# Mutations in a minibinder against Pathogenicity locus

Target, Pathogenicity locus: MPENGGIKSAATTPARIMNSTTDELQTIPGVGKRTADDFRRIGIRRVQDLRNKDPEQLYARLCRRVGKPVDRCMLYVFRCAVYYATRKKPDPEKLKWWNWKDR

Starting binder: SFEDLSLEEQVEVIFDEFFPEESPEERELKEEILALIEELKRLGIPEEDEEELKRIIGFLHYQMGGDEDEKEVSPSEIKEILEDLLREIKRRQ

This is the structural model for those sequences.
């Protein structure tokens, strides 16, 4: 997985603790510490838990747990995440979560 | 508020807030991003596409506001998003 979004300041400093690299959910495109917590709020603890899930239902569940509409970009991230978890040879363009926007 | 800012202002806020030391590499990247925004404006971004772009940038800004020691978005990711959107808009026109 490309790491260009997740560990820029921590990975280049010898004294830095690498605690974010042990979180499997943060390998998902567009998923950092905050978003990984959102995934856990709705019962997604492992990447494999995303298989056969409906991104619209994941988004609706998150909104219910938060108690208000969550930023729609989370739906885009969920769409990308389900694709990521399902494909053995993913199209690199489809691993860009912003390509899952509406139109 | 952040969502009411222009695209250029949003980029300035992100860089001022999260990259205040502005290394030469970060400065060059910021200039490249602003140039991409100028090109998008010259092509005439449909209002719907601009609103979507602002939503995406606002989401990145929100993600950067997590724990102060854990930045999750890089300026290069913003550039990549803008390049992808520019390519898409050019293809549609």
């Amino acid at each position: 997985m490309p790491e260009n979004g997740g560990i820029k300041s921590a990975a280049t400093t010898p004294a830095r603790i690498m605690n974010s690299t042990t979180d499997e959910l943060q390998t998902i495109p567009g998923v950092g510490k905050r978003t990984a917590d959102d995934f856990r709020r709705i019962g997604i603890r492992r990447v494999q838990d995303l298989r056969n899930k409906d991104p619209e239902q994941l988004y609706a569940r998150l909104c219910r747990r938060v108690g208000k509409p969550v930023d729609r970009c989370m739906l885009y991230v969920f769409r990308c995440a389900v694709y990521y978890a399902t494909r053995k040879k993913p199209d690199p363009e489809k691993l860009k979560w912003w390509n899952w926007k509406d139109r | 508020s952040f969502e009411d800012l222009s695209l250029e202002e949003q980029v300035e806020v992100i860089f001022d807030e999260f990259f205040p030391e502005e290394s030469p590499e970060e400065r060059e990247l910021k200039e490249e991003i602003l140039a991409l925004i100028e090109e998008l404006k010259r092509l005439g971004i449909p209002e719907e596409d601009e609103e979507e772009l602002k939503r995406i940038i606002g989401f990145l800004h929100y993600q950067m506001g997590g724990d102060e020691d854990e930045k999750e978005v890089s300026p290069s990711e913003i550039k990549e998003i803008l390049e992808d959107l520019l390519r898409e808009i050019k293809r549609r026109q």

All structures and binding changes described here were computed from predicted interfaces, and none was measured.

Step 1. Were binder glutamate 52 mutated to phenylalanine, the prediction ran, the target would be held more weakly. In helix 3, Glu52 had hydrogen-bonded to target Tyr76 and rested against Lys101. Phenylalanine touched both and reached target Trp98, but could not form the hydrogen bond. The binder shifted, and its Glu88 lost a salt bridge to target Lys101, so the polar losses probably outweighed the added packing. The starting binder remained the parent sequence.

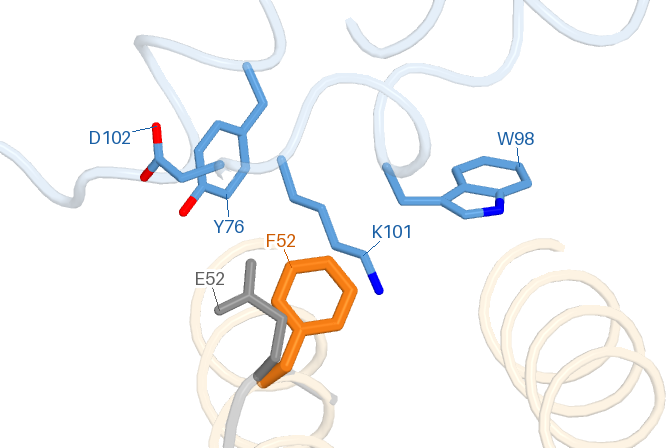
Binder glutamate 52 (gray) to phenylalanine (orange), with target Tyr76, Trp98 and Lys101 in blue. Dashes in these pictures mark polar contacts in a single prediction; the text follows the consensus of the predictions, so the two can differ.

Step 2. For binder lysine 71 to serine, the computed result was essentially no change from the parent sequence. Neither side chain at this helix 4 position kept a steady contact with the target, which fitted the result, although the binder moved. The mutation was not kept.

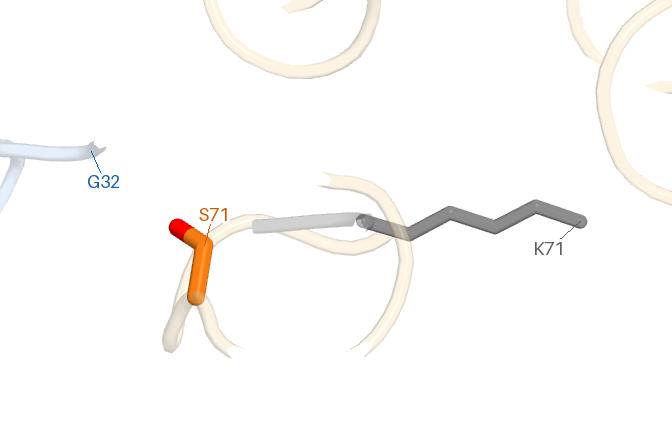
Lysine 71 to serine, with target Gly32 and the old binder overlaid on the new pose.

Step 3. Judged against the parent sequence, the isoleucine 56 to methionine variant had a firmer predicted hold. In binder helix 3, Ile56 had touched target Trp97 and Trp98, while Met56 also reached Cys73, Tyr76 and Lys101. The longer, unbranched chain probably fitted this largely aromatic surface better. As the binder resettled, its Glu77 and Ile81 gained contacts with the target tryptophans, though its Arg55 left target Cys73 and its Glu80 lost a salt bridge to target Lys96. Met56 was carried forward.

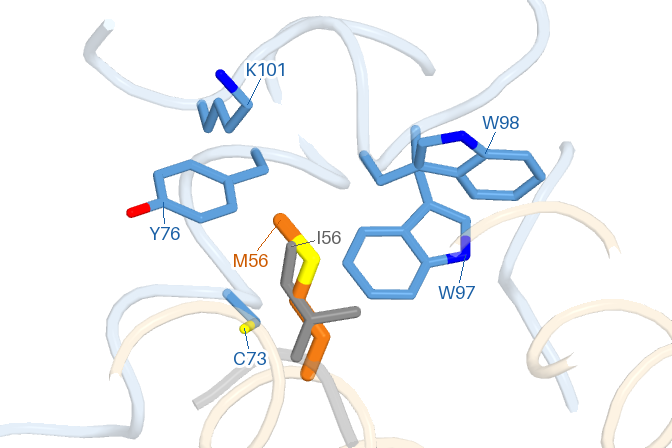
Isoleucine 56 to methionine, with target Cys73, Tyr76, Trp97, Trp98 and Lys101.

Step 4. Carrying tyrosine 62 to aspartate, the binder was expected to bind more strongly than the parent sequence. In helix 3, Tyr62 had lain against target Arg34 and shared a backbone hydrogen bond with it. Aspartate gave these up and placed a negative charge near target Asp71. Binder Arg55 regained target Cys73, but the contacts did not readily explain the improvement. Asp62 joined the parent sequence.

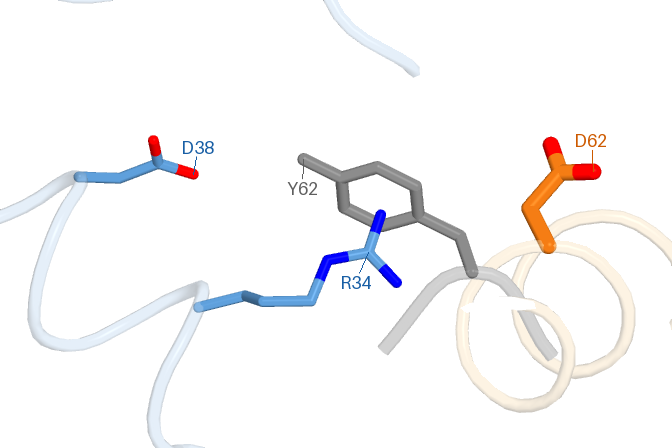
Tyrosine 62 to aspartate, with target Arg34 and Asp38.

Step 5. Binding was modelled for binder leucine 60 to tyrosine, glutamate 77 to methionine and glutamate 88 to tryptophan, which together hurt it badly. Tyr60 lost the leucine's contact with target Trp97, as did the unchanged binder Ile81. In helix 4, Met77 touched target Trp97 as well as Trp98, and Trp88 leaned on target Arg103, which glutamate had only grazed. Disturbed packing around Trp97 was a plausible cause, though no mutation could be singled out. All were dropped.

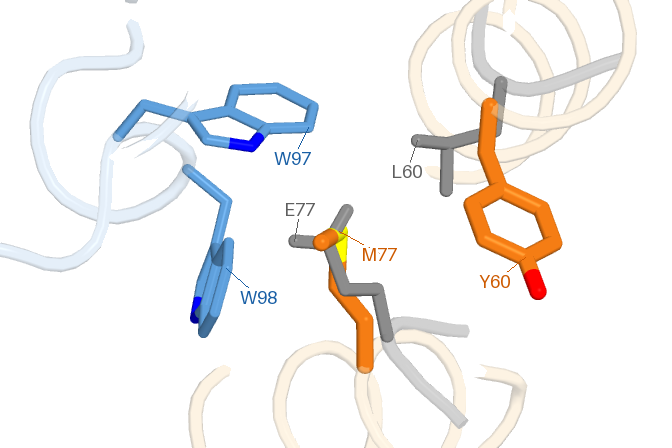
Glutamate 77 to methionine and leucine 60 to tyrosine, with target Trp97 and Trp98.

Step 6. For binder glutamate 50 to leucine, aspartate 62 to tyrosine and serine 74 to tyrosine, the computed result was an improvement on the parent sequence. Tyr62 recovered its packing and backbone hydrogen bond with target Arg34. Position 50 in helix 3 stayed out of steady contact, and Tyr74 in helix 4 merely brushed target Gly32. The binder shifted, its Gln63 bonding to the target backbone at Gly30 and its Asp67 engaging target Gly32 and Lys33. Since removing Tyr62 had helped in step 4, the gain could be credited only to the combination, which became the parent sequence.

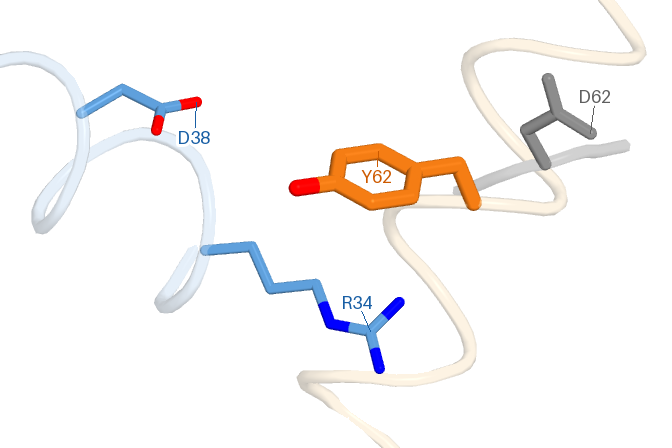
Aspartate 62 to tyrosine, with target Arg34 and Asp38.

Step 7. Were binder leucine 40 to alanine, methionine 56 to leucine and glutamine 63 to asparagine adopted, the predicted hold would be far weaker. Leu56 no longer reached target Cys73 or Lys101, and the shorter Asn63, also in helix 3, lost the hydrogen bond to the backbone of target Gly32. Position 40 in helix 2 lay outside the interface, though a smaller residue might have loosened the binder's own fold. The effects could not be separated, and the parent sequence stood.

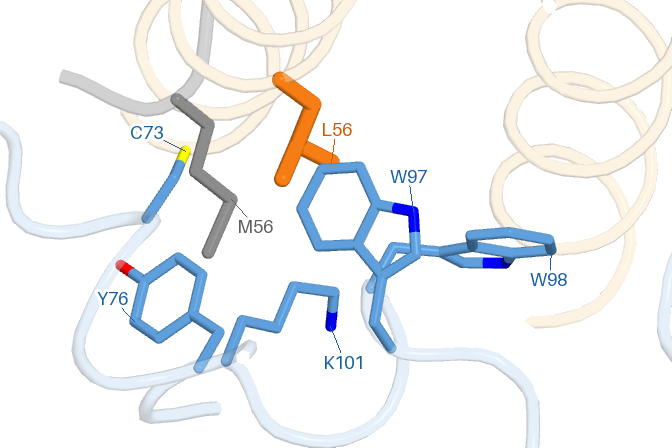
Methionine 56 to leucine, with target Cys73, Tyr76, Trp97, Trp98 and Lys101.

Step 8. Against the parent sequence, the variant with glutamate 52 to alanine, methionine 56 to arginine and tyrosine 62 to methionine had a much looser predicted hold. It could not be placed reliably on the target, so its contacts were unknown. The original helix 3 residues had engaged target Tyr76, the tryptophan pair and Arg34, and altering them together may have removed too much support. The variant was discarded.

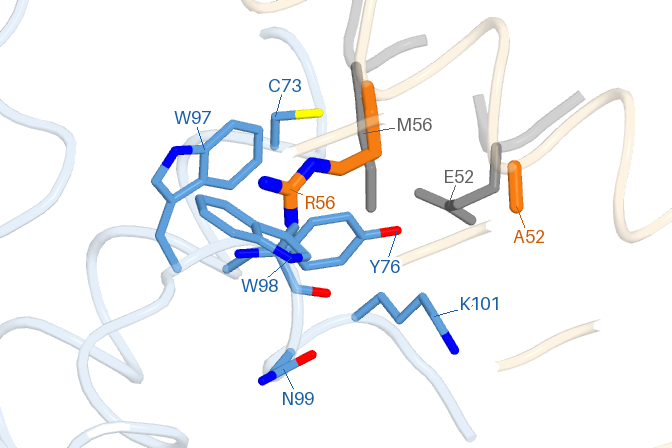
Methionine 56 to arginine and glutamate 52 to alanine, overlaid on the parent pose, with target Tyr76, Trp97 and Trp98.

Step 9. Carrying glutamate 77 to glutamine, the binder was predicted to bind about as well as the parent sequence. Either residue in helix 4 hydrogen-bonded to target Trp97 and sat against Trp98, suggesting that the negative charge was dispensable. Glu77 was retained.

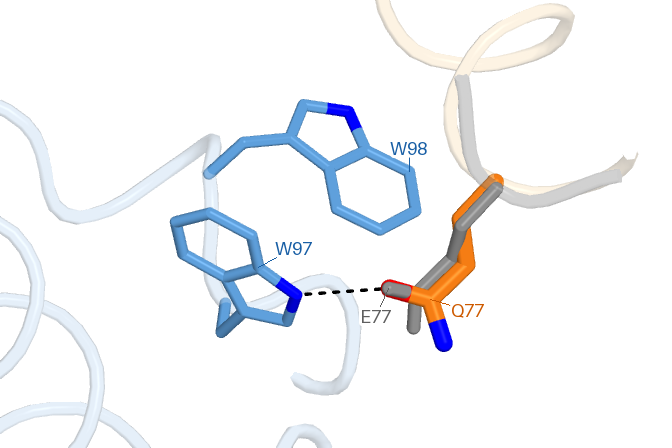
Glutamate 77 to glutamine, with target Trp97 and Trp98.

Step 10. Binding was computed for binder glutamate 77 to leucine, glutamate 80 to aspartate and isoleucine 81 to serine, which jointly weakened it greatly. In the parent sequence these helix 4 residues all lay against target Trp98, and Glu77 hydrogen-bonded to target Trp97. No trustworthy arrangement emerged for the variant. Removing a hydrogen-bonding group and shortening its neighbours plausibly undid the fit around the tryptophans. None of the mutations was kept.

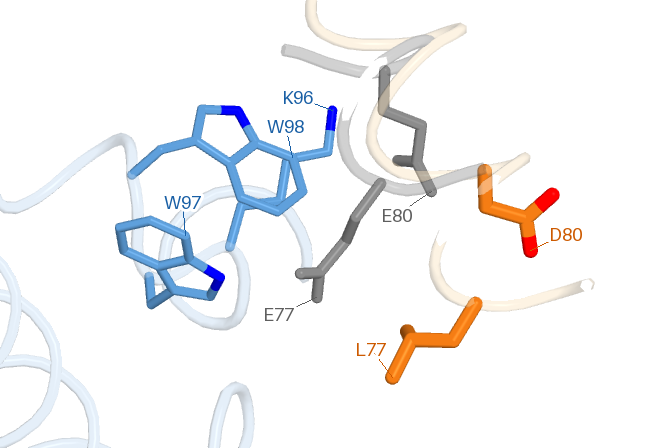
Glutamate 77 to leucine and glutamate 80 to aspartate, overlaid on the parent pose, with target Lys96, Trp97 and Trp98.

Step 11. With binder glutamine 63 mutated to arginine, the target was expected to be held more weakly. Gln63 had hydrogen-bonded to target Thr35 and the backbone of Gly30 and Gly32, whereas arginine only skimmed Arg34 and Thr35. The long, charged side chain probably could not sit where the amide had. The binder moved, and its Asp69 lost a salt bridge to target Lys33. Gln63 stayed.

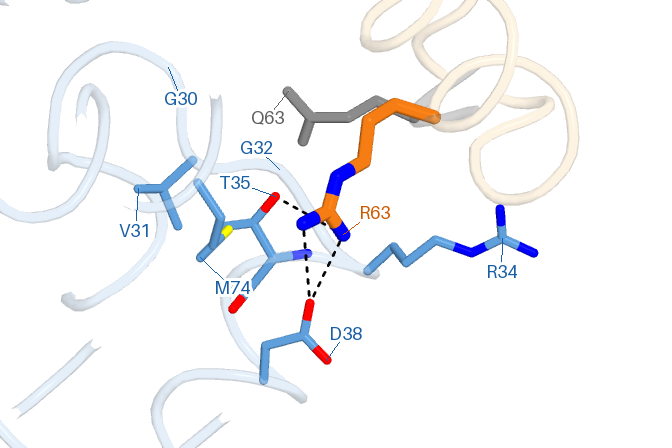
Glutamine 63 to arginine, with target Gly30, Gly32, Arg34 and Thr35.

Step 12. For binder methionine 56 to tryptophan, phenylalanine 59 to leucine and tyrosine 62 to aspartate, the prediction was a large regression from the parent sequence. The modelled complex was too uncertain to yield contacts. In helix 3, Phe59 had spanned target Asp71, Cys73, Met74, Val77 and Trp97, so shrinking it while enlarging binder position 56 may have spoiled the fit. Asp62, helpful in an earlier background, did not rescue this combination, and the parent sequence was unchanged.

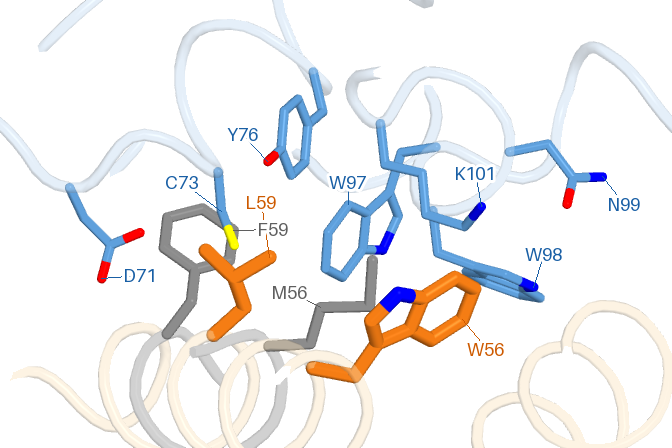
Phenylalanine 59 to leucine and methionine 56 to tryptophan, overlaid on the parent pose, with target Cys73, Tyr76, Trp97 and Trp98.

Step 13. Judged against the parent sequence, the glutamine 63 to asparagine variant had a looser modelled hold. One carbon shorter, Asn63 kept the hydrogen bonds to target Gly30 and Thr35 but missed Gly32, suggesting that reach mattered along with the amide. Binder Phe59 and Asp67 also parted from target Asp71 and Gly32, respectively, and a salt bridge from binder Glu88 to target Lys101 did not compensate. The decline was smaller than in step 7, implying that the other mutations there had added harm. Asn63 was not adopted.

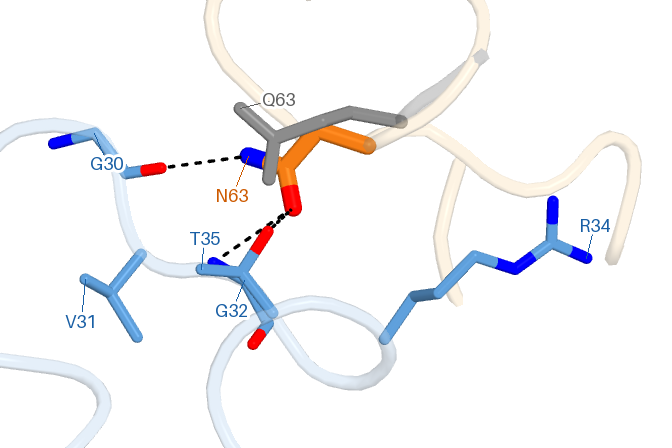
Glutamine 63 to asparagine, with target Gly30, Gly32 and Thr35.

Step 14. Carrying aspartate 67 to threonine, the binder was predicted to be weaker than the parent sequence. From a binder loop, Asp67 had nestled against target Gly32 and Lys33 and hydrogen-bonded to the Lys33 backbone. Threonine made no lasting contact, perhaps because a carboxylate better suited that backbone. The binder shifted, losing its Gln63 bond to target Gly30 and its Asp69 salt bridge to target Lys33. Asp67 was retained.

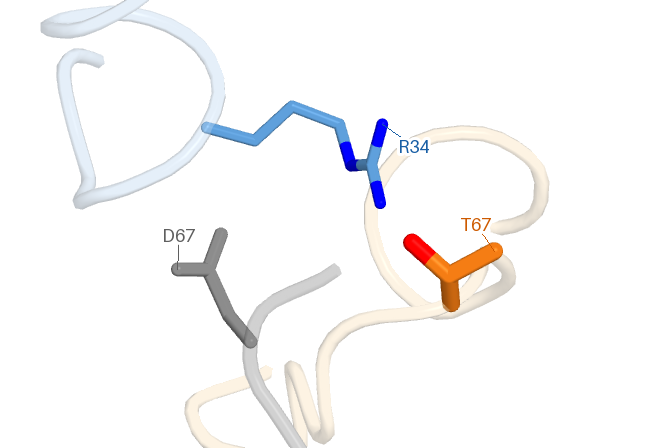
Aspartate 67 to threonine, with target Arg34 and the old binder overlaid on the new pose.

Step 15. Binding was modelled for binder methionine 56 to arginine, tyrosine 62 to methionine and aspartate 84 to glutamate, which together reduced it sharply. Arg56 kept the target tryptophans and bonded to the Trp98 backbone, but left Cys73, Tyr76 and Lys101. Binder Met62 scarcely met target Arg34, while Glu84 in helix 4 reproduced the aspartate's contacts. Binder Gln63, Asp67 and Asp69 also lost contacts along the target's Gly30 to Lys33 stretch. Arg56 and Met62 were shared with step 8, making them likely contributors, though neither was tested alone. The parent sequence stood.

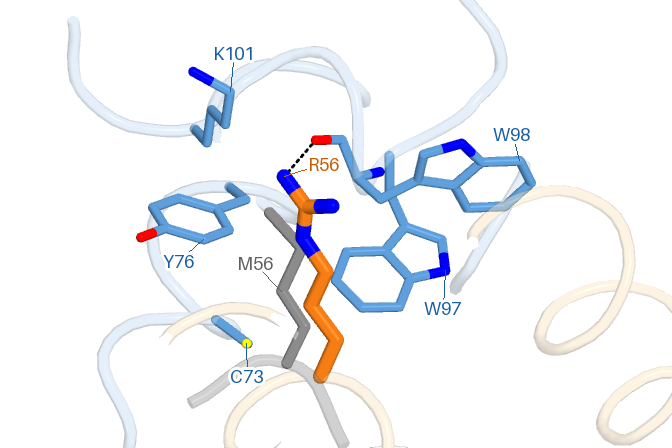
Methionine 56 to arginine, with target Cys73, Tyr76, Trp97, Trp98 and Lys101.

Step 16. Were binder glutamine 63 mutated to glycine, the computed hold on the target would be far weaker. Without a side chain, the position lost its hydrogen bonds to target Gly30, Gly32 and Thr35 and only grazed Arg34. The binder shifted, and its Asp67 let go of target Gly32 and Lys33, suggesting that Gln63 had helped seat the neighbouring loop. Binder Glu88 gained a salt bridge to target Lys101, but binder Glu52 and Arg92 approached like charges on target Asp102 and Lys101. The mutation was dropped.

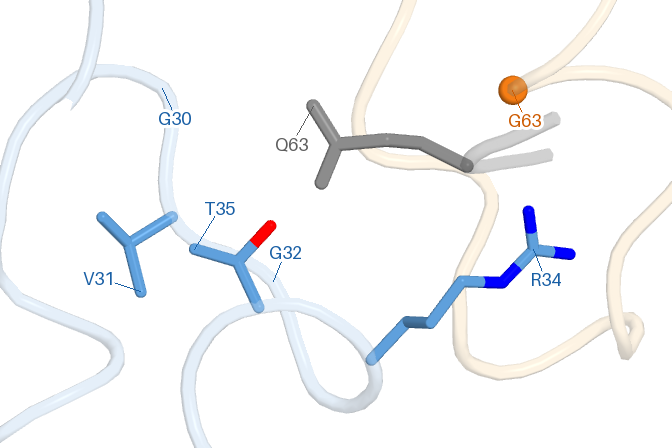
Glutamine 63 to glycine, with target Gly30, Gly32, Arg34 and Thr35.

The best design was that of step 6, which differed from the start by glutamate 50 to leucine, isoleucine 56 to methionine and serine 74 to tyrosine. It was predicted to bind far better than the starting binder, with a confidently modelled interface.

Final binder: SFEDLSLEEQVEVIFDEFFPEESPEERELKEEILALIEELKRLGIPEEDLEELKRMIGFLHYQMGGDEDEKEVYPSEIKEILEDLLREIKRRQ

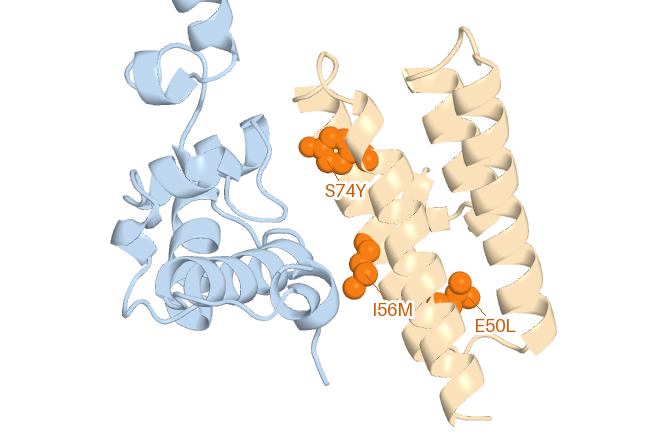
The final complex, with the target pale blue, the binder pale orange and side chains that differ from the start as orange spheres.

The predictions favored a binder that covered the target surface around Cys73, Tyr76, Trp97 and Trp98 with well-fitted hydrophobic side chains. At binder position 56, long, flexible methionine outperformed isoleucine, with Phe59, Leu60 and Ile81 completing the patch. Polar binder residues lined its rim: Glu52 bonded to target Tyr76, glutamate or glutamine at 77 to target Trp97, and Asp84 to target Lys96 and Trp98.

Along target Gly30 to Thr35, the predictions favored a full-length glutamine amide at binder position 63 and an aspartate at 67, with binder Asp69 pairing with target Lys33. Binder position 62 was less settled, since aspartate and tyrosine each featured in an improvement. The single mutations to avoid were phenylalanine at 52, threonine at 67, and asparagine, arginine or especially glycine at 63. Every combination that replaced Met56, Phe59, Leu60 or Ile81 was also strongly disfavored, although those mutations were never assessed separately.